An antibody Fv against the TFIIH subunit TFB5

The target is general transcription and DNA repair factor IIH subunit TFB5 from Eurotiomycetidae: MPRAVRGLLIECDPSIKAMILKYDEERHDYIVEDLDDENHLVIKESQLQSLKARLDQDLDEKIMQLDDSESE

The starting Fv, with its heavy chain (HC) and light chain (LC) each numbered sequentially, is: VH: EVQLVESGGGLMRPGGSLKLSCAASGFTFSDADMSWVRQTPEKRLEWVAYIISGGALKYYADTEKGRFTISRDNAKNTLYLQLSSLKIEDTAMYYCVRSIGNGPDLGYWGQGTSVTVSS VL: DIKMTQSPSSMYASLGERVTFTCKASQDISSSVSWFQQRPGKSPKTLIYRASNFLDGVPSRFSGSGSGQDYSLTISSLEYEDMGVYFCLQDFSLPLTFGGGTKLELK

None of these binders has been made or tested, and every structure and binding effect is a computed prediction.

The first mutant combines HC L57V and HC K58H, and the modelled interaction gets much weaker. In the starting design, which is the baseline, both residues sit in CDR-H2. HC L57 rests against the target's I10, L51 and L55, while HC K58 lies along the target's E11 and forms a backbone-to-backbone hydrogen bond with it. The mutant has no reliable bound structure. Valine may be too short for the hydrophobic patch, and histidine may suit the acidic neighbour less well than lysine, but the two effects cannot be separated.

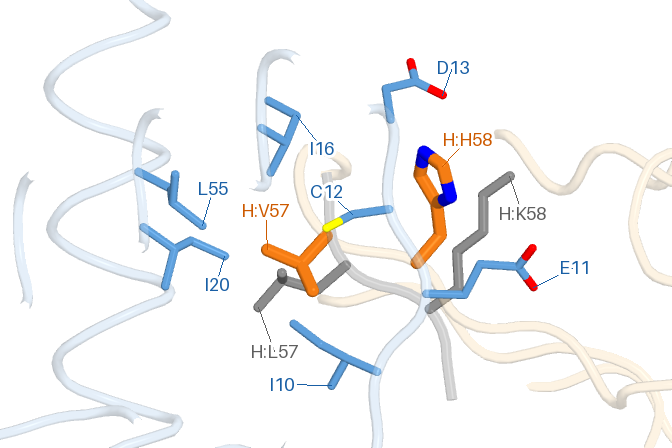
HC L57V and K58H near target I10, E11 and L55, with old side chains in gray, new ones in orange and target residues in blue. The close-ups each come from a single predicted structure, whose polar contacts are dashed; the description keeps to bonds found in a majority of the models.

LC S93G, in CDR-L3, is predicted to be harmful. The serine only grazes the target's E45, yet with glycine the Fv cannot be placed on the target with confidence. So light a contact hardly explains the loss. Glycine removes a hydroxyl and frees the backbone, which may unsettle the loop.

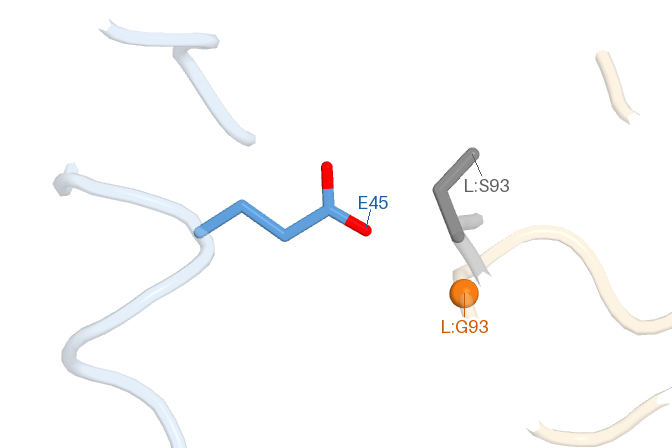
LC S93G beside target E45.

With HC L57S, the modelled interaction gets weaker. The leucine's contacts with target I10, L51 and L55 give way to an uncertain binding geometry. Serine is short and polar, so it probably leaves these greasy side chains poorly covered. Because the mutation is made alone, it shows that the leucine matters in its own right.

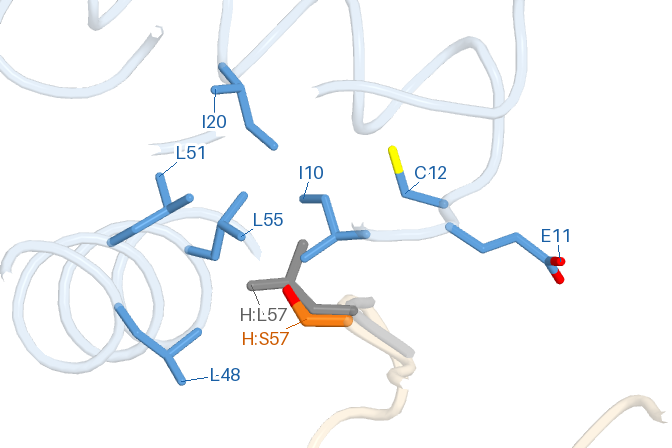
HC L57S, laid onto the baseline pose, among target I10, L51 and L55.

LC S93V is predicted to be very harmful. A light touch on target E45 is again replaced by a complex that cannot be modelled reliably. Valine restricts the backbone where glycine loosens it, so flexibility alone cannot account for both results. Both lack serine's hydroxyl, which suggests that this charged edge of the target prefers a small polar group.

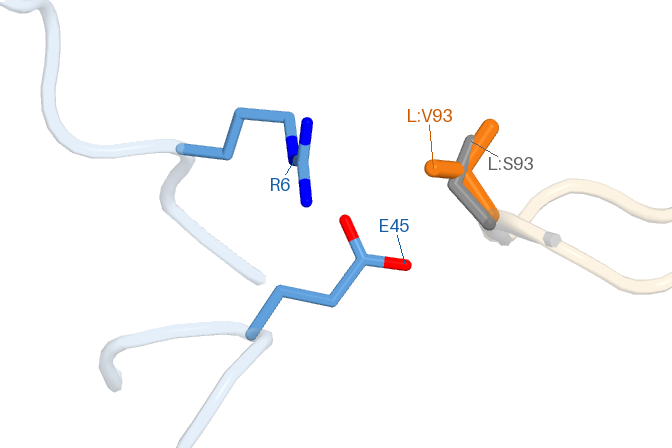
LC S93V, laid onto the baseline pose, near target R6 and E45.

Pairing HC A56V with LC L94T makes the modelled interaction much weaker. In the baseline, HC A56 sits against target I16, and LC L94 covers target L8 while its backbone hydrogen-bonds to E45. No dependable pose emerges for the mutant. Valine could crowd a space that fits alanine, and threonine offers L8 less hydrophobic surface, so either or both may be responsible. The starting design remains the baseline.

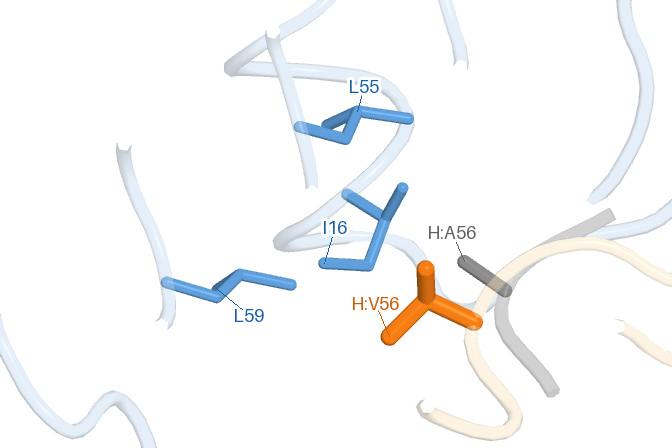
HC A56V near target I16, L55 and L59.

HC Y59I, in CDR-H2, is predicted to be helpful. The tyrosine lies against target L8 and L9, whereas the isoleucine keeps L8 and exchanges L9 for I10 and L48. It thus bridges a strand and a helix of the target. A compact, branched hydrocarbon probably fits between these aliphatic side chains better than a flat ring with a polar tip. This mutant becomes the baseline.

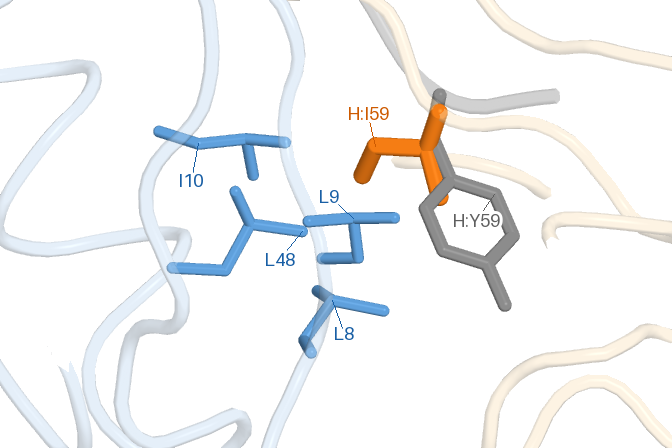
HC Y59I with target L8, L9, I10 and L48.

The nearby mutation HC I52T is predicted to be harmless, leaving the modelled interaction about the same. Isoleucine and threonine both lean on the target's K52. Both branch at the beta carbon, and that shared shape appears sufficient for a contact with lysine. With no clear gain, the mutation is not kept.

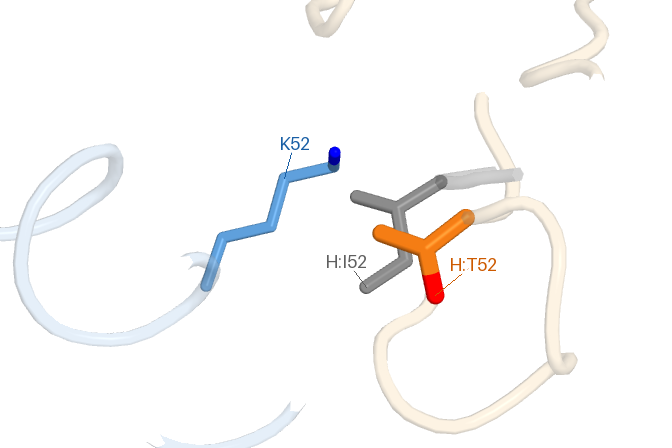
HC I52T against target K52.

The modelled interaction gets stronger with LC F92E. This CDR-L3 phenylalanine has no lasting contact with the target, and the glutamate merely brushes E45, itself an acid, so the contacts do not explain the gain. A longer-range attraction to basic target residues such as R3 is conceivable, but no salt bridge is seen. The baseline now carries HC Y59I and LC F92E.

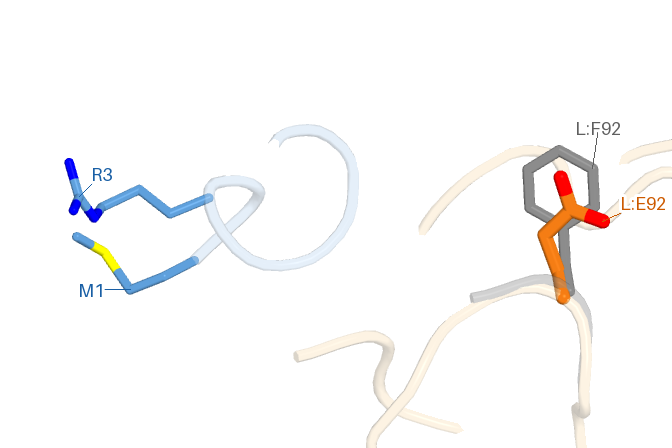
LC F92E with target M1 and R3.

Together, HC S53E and LC E92K are predicted to be harmful. HC S53, in CDR-H2, only skims target K52 and D56, and its replacement puts a negative charge close to D56. On the LC, lysine reverses the charge just introduced and loses the faint contact with target E45. Repulsion on the HC and loss of a useful acid on the LC are both plausible causes, and neither mutation is kept.

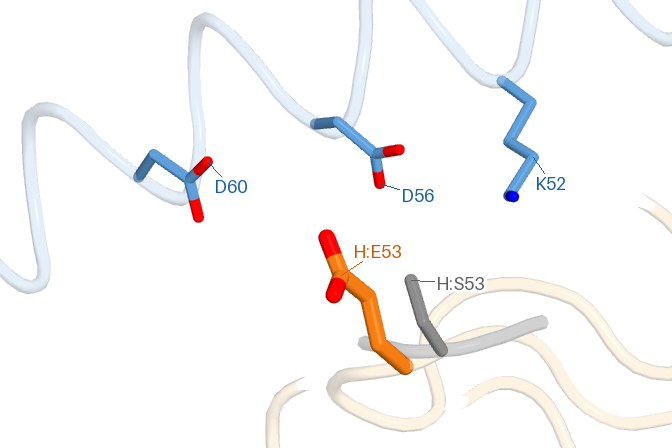
HC S53E near target K52, D56 and D60.

A mutant carrying HC L57Y and LC S93G shows a much weaker modelled interaction. In the current baseline, HC L57 nestles against target L51 and L55 and LC S93 lightly touches E45; after the mutations, the binding mode is uncertain. LC S93G was already unfavorable alone, so tyrosine cannot take all the blame. Its ring may nonetheless be too bulky for a site that accommodates leucine.

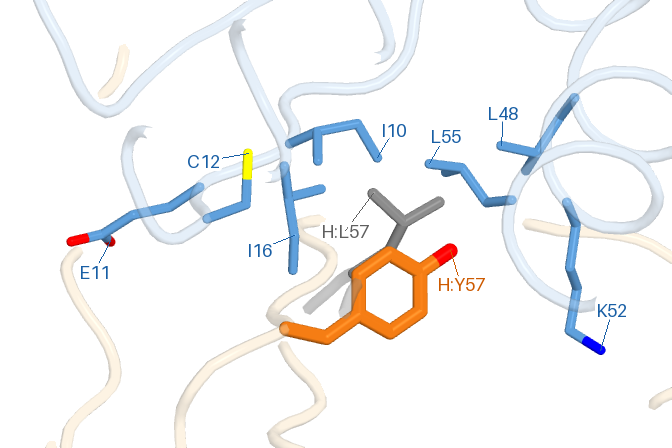
HC L57Y near target I10, L48, K52 and L55.

LC Q27L makes no appreciable difference to the modelled interaction. Neither glutamine nor leucine at this CDR-L1 position stays in contact with the target. The added hydrophobic surface apparently has nothing to bury itself against, and the baseline keeps its glutamine.

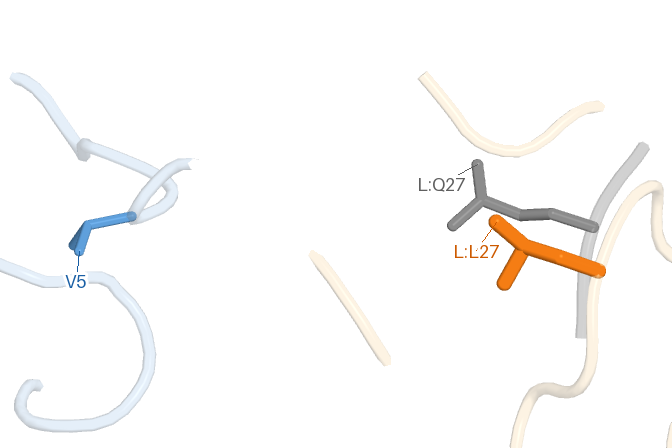
LC Q27L with target V5.

Combining HC I52T with HC G54K is predicted to be helpful. The threonine maintains the contact with target K52. HC G54 has no persistent partner, but lysine in its place lies across target D56 and forms a salt bridge with D60. The surrounding fit also changes: HC D33 and HC L57 now press against target K52, and HC A56 reaches L55. Since I52T alone was neutral on an earlier baseline, the lysine is the likelier source of the gain, its long cationic side chain suiting this acidic stretch of helix. Both mutations join the baseline.

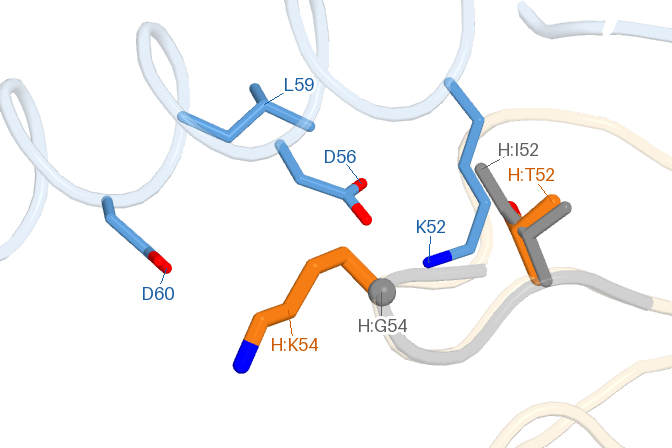
HC G54K and I52T with target K52, D56, L59 and D60.

With HC S53N and HC N102D, the modelled interaction stays about level. Asparagine at HC 53 turns glancing contacts with target K52 and D56 into a hydrogen bond to D56. In CDR-H3, HC N102 has a backbone hydrogen bond to target Q49 and a hydrogen bond to K52, which the aspartate trades for a salt bridge with K52. Meanwhile HC K54 gains contact with target L59, and HC A56 loses L55. The gains and losses may simply cancel, and the pair is not adopted.

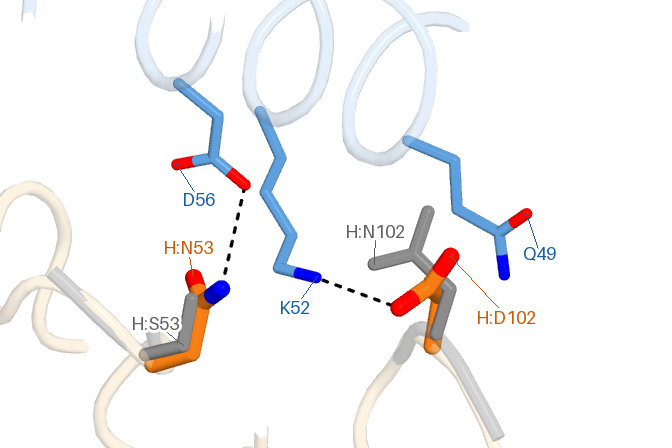
HC N102D and S53N with target Q49, K52 and D56.

HC D105T, also in CDR-H3, is predicted to be harmless but brings no benefit. Neither side chain engages the target steadily. The backbone hydrogen bond from HC N102 to target Q49 disappears, perhaps through a small shift of the loop, which suggests that this bond is dispensable. The baseline stays as it is.

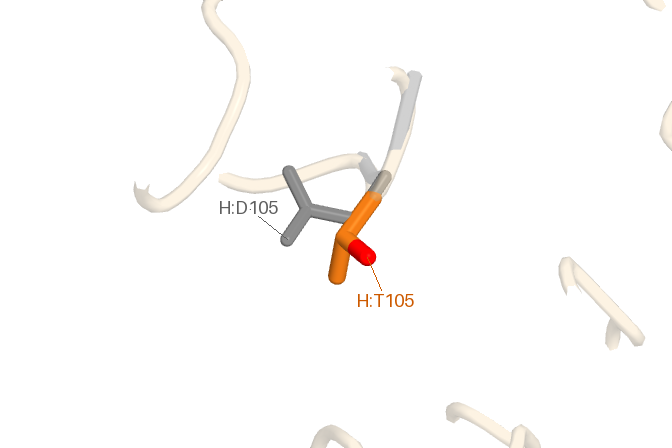
HC D105T, with no target residue close enough to be drawn.

On its own, HC S53E leaves the modelled interaction essentially unchanged. Where serine just skirts target K52 and D56, glutamate forms a salt bridge with K52 but also lies against the like-charged D56, so attraction and repulsion plausibly offset each other. This points to LC E92K as the more likely cause of the earlier loss, although the baseline has since changed. The serine is retained.

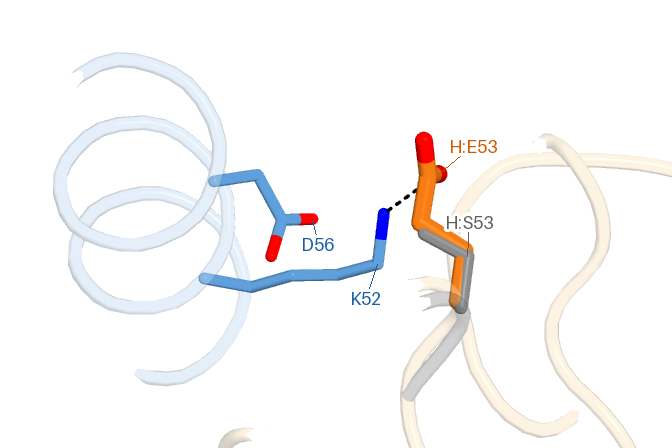
HC S53E with target K52 and D56.

The best design overall carries HC I52T, HC G54K, HC Y59I and LC F92E. It is predicted to bind much more strongly than the starting design, and its interface is modelled with confidence. Its sequence is: VH: EVQLVESGGGLMRPGGSLKLSCAASGFTFSDADMSWVRQTPEKRLEWVAYITSKGALKIYADTEKGRFTISRDNAKNTLYLQLSSLKIEDTAMYYCVRSIGNGPDLGYWGQGTSVTVSS VL: DIKMTQSPSSMYASLGERVTFTCKASQDISSSVSWFQQRPGKSPKTLIYRASNFLDGVPSRFSGSGSGQDYSLTISSLEYEDMGVYFCLQDESLPLTFGGGTKLELK

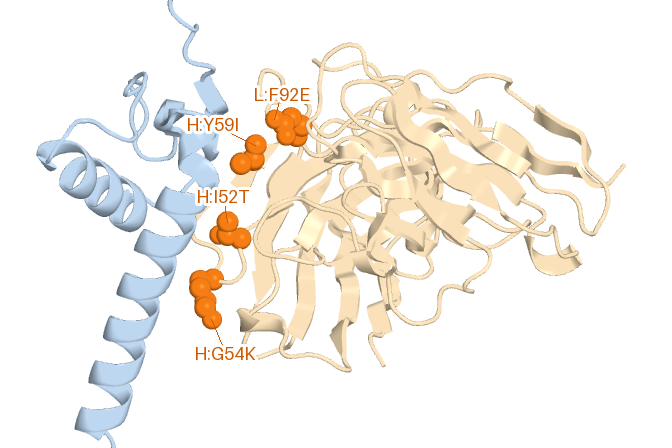
The whole final complex, with the target in pale blue, the binder in pale orange and the side chains that differ from the start as orange spheres.

The predictions favor a binder that covers this target's hydrophobic face with well-sized aliphatic side chains, mainly from CDR-H2. Isoleucine at HC 59 fits target L8, I10 and L48, leucine at HC 57 meets L51 and L55, and alanine at HC 56 meets I16 and L55. Leucine at LC 94 adds cover for L8, although it and the alanine were only changed together.

Around this core, the predictions favor matched polar partners. HC K58 and HC Y60 hydrogen-bond to target E11, HC D33 and HC N102 engage K52, and lysine at HC 54 reaches D60. In the final model, the serine at LC 93 and the backbone of LC L94 hydrogen-bond to target R6 and E45. Glutamate is preferred at LC 92, for reasons the contacts leave open. The changes to avoid are replacing HC L57, especially with a small polar residue, and taking the hydroxyl from LC 93. Little is expected from changing residues that do not reach the target, LC 92 aside, or from a salt bridge that also sets an acid beside target D56.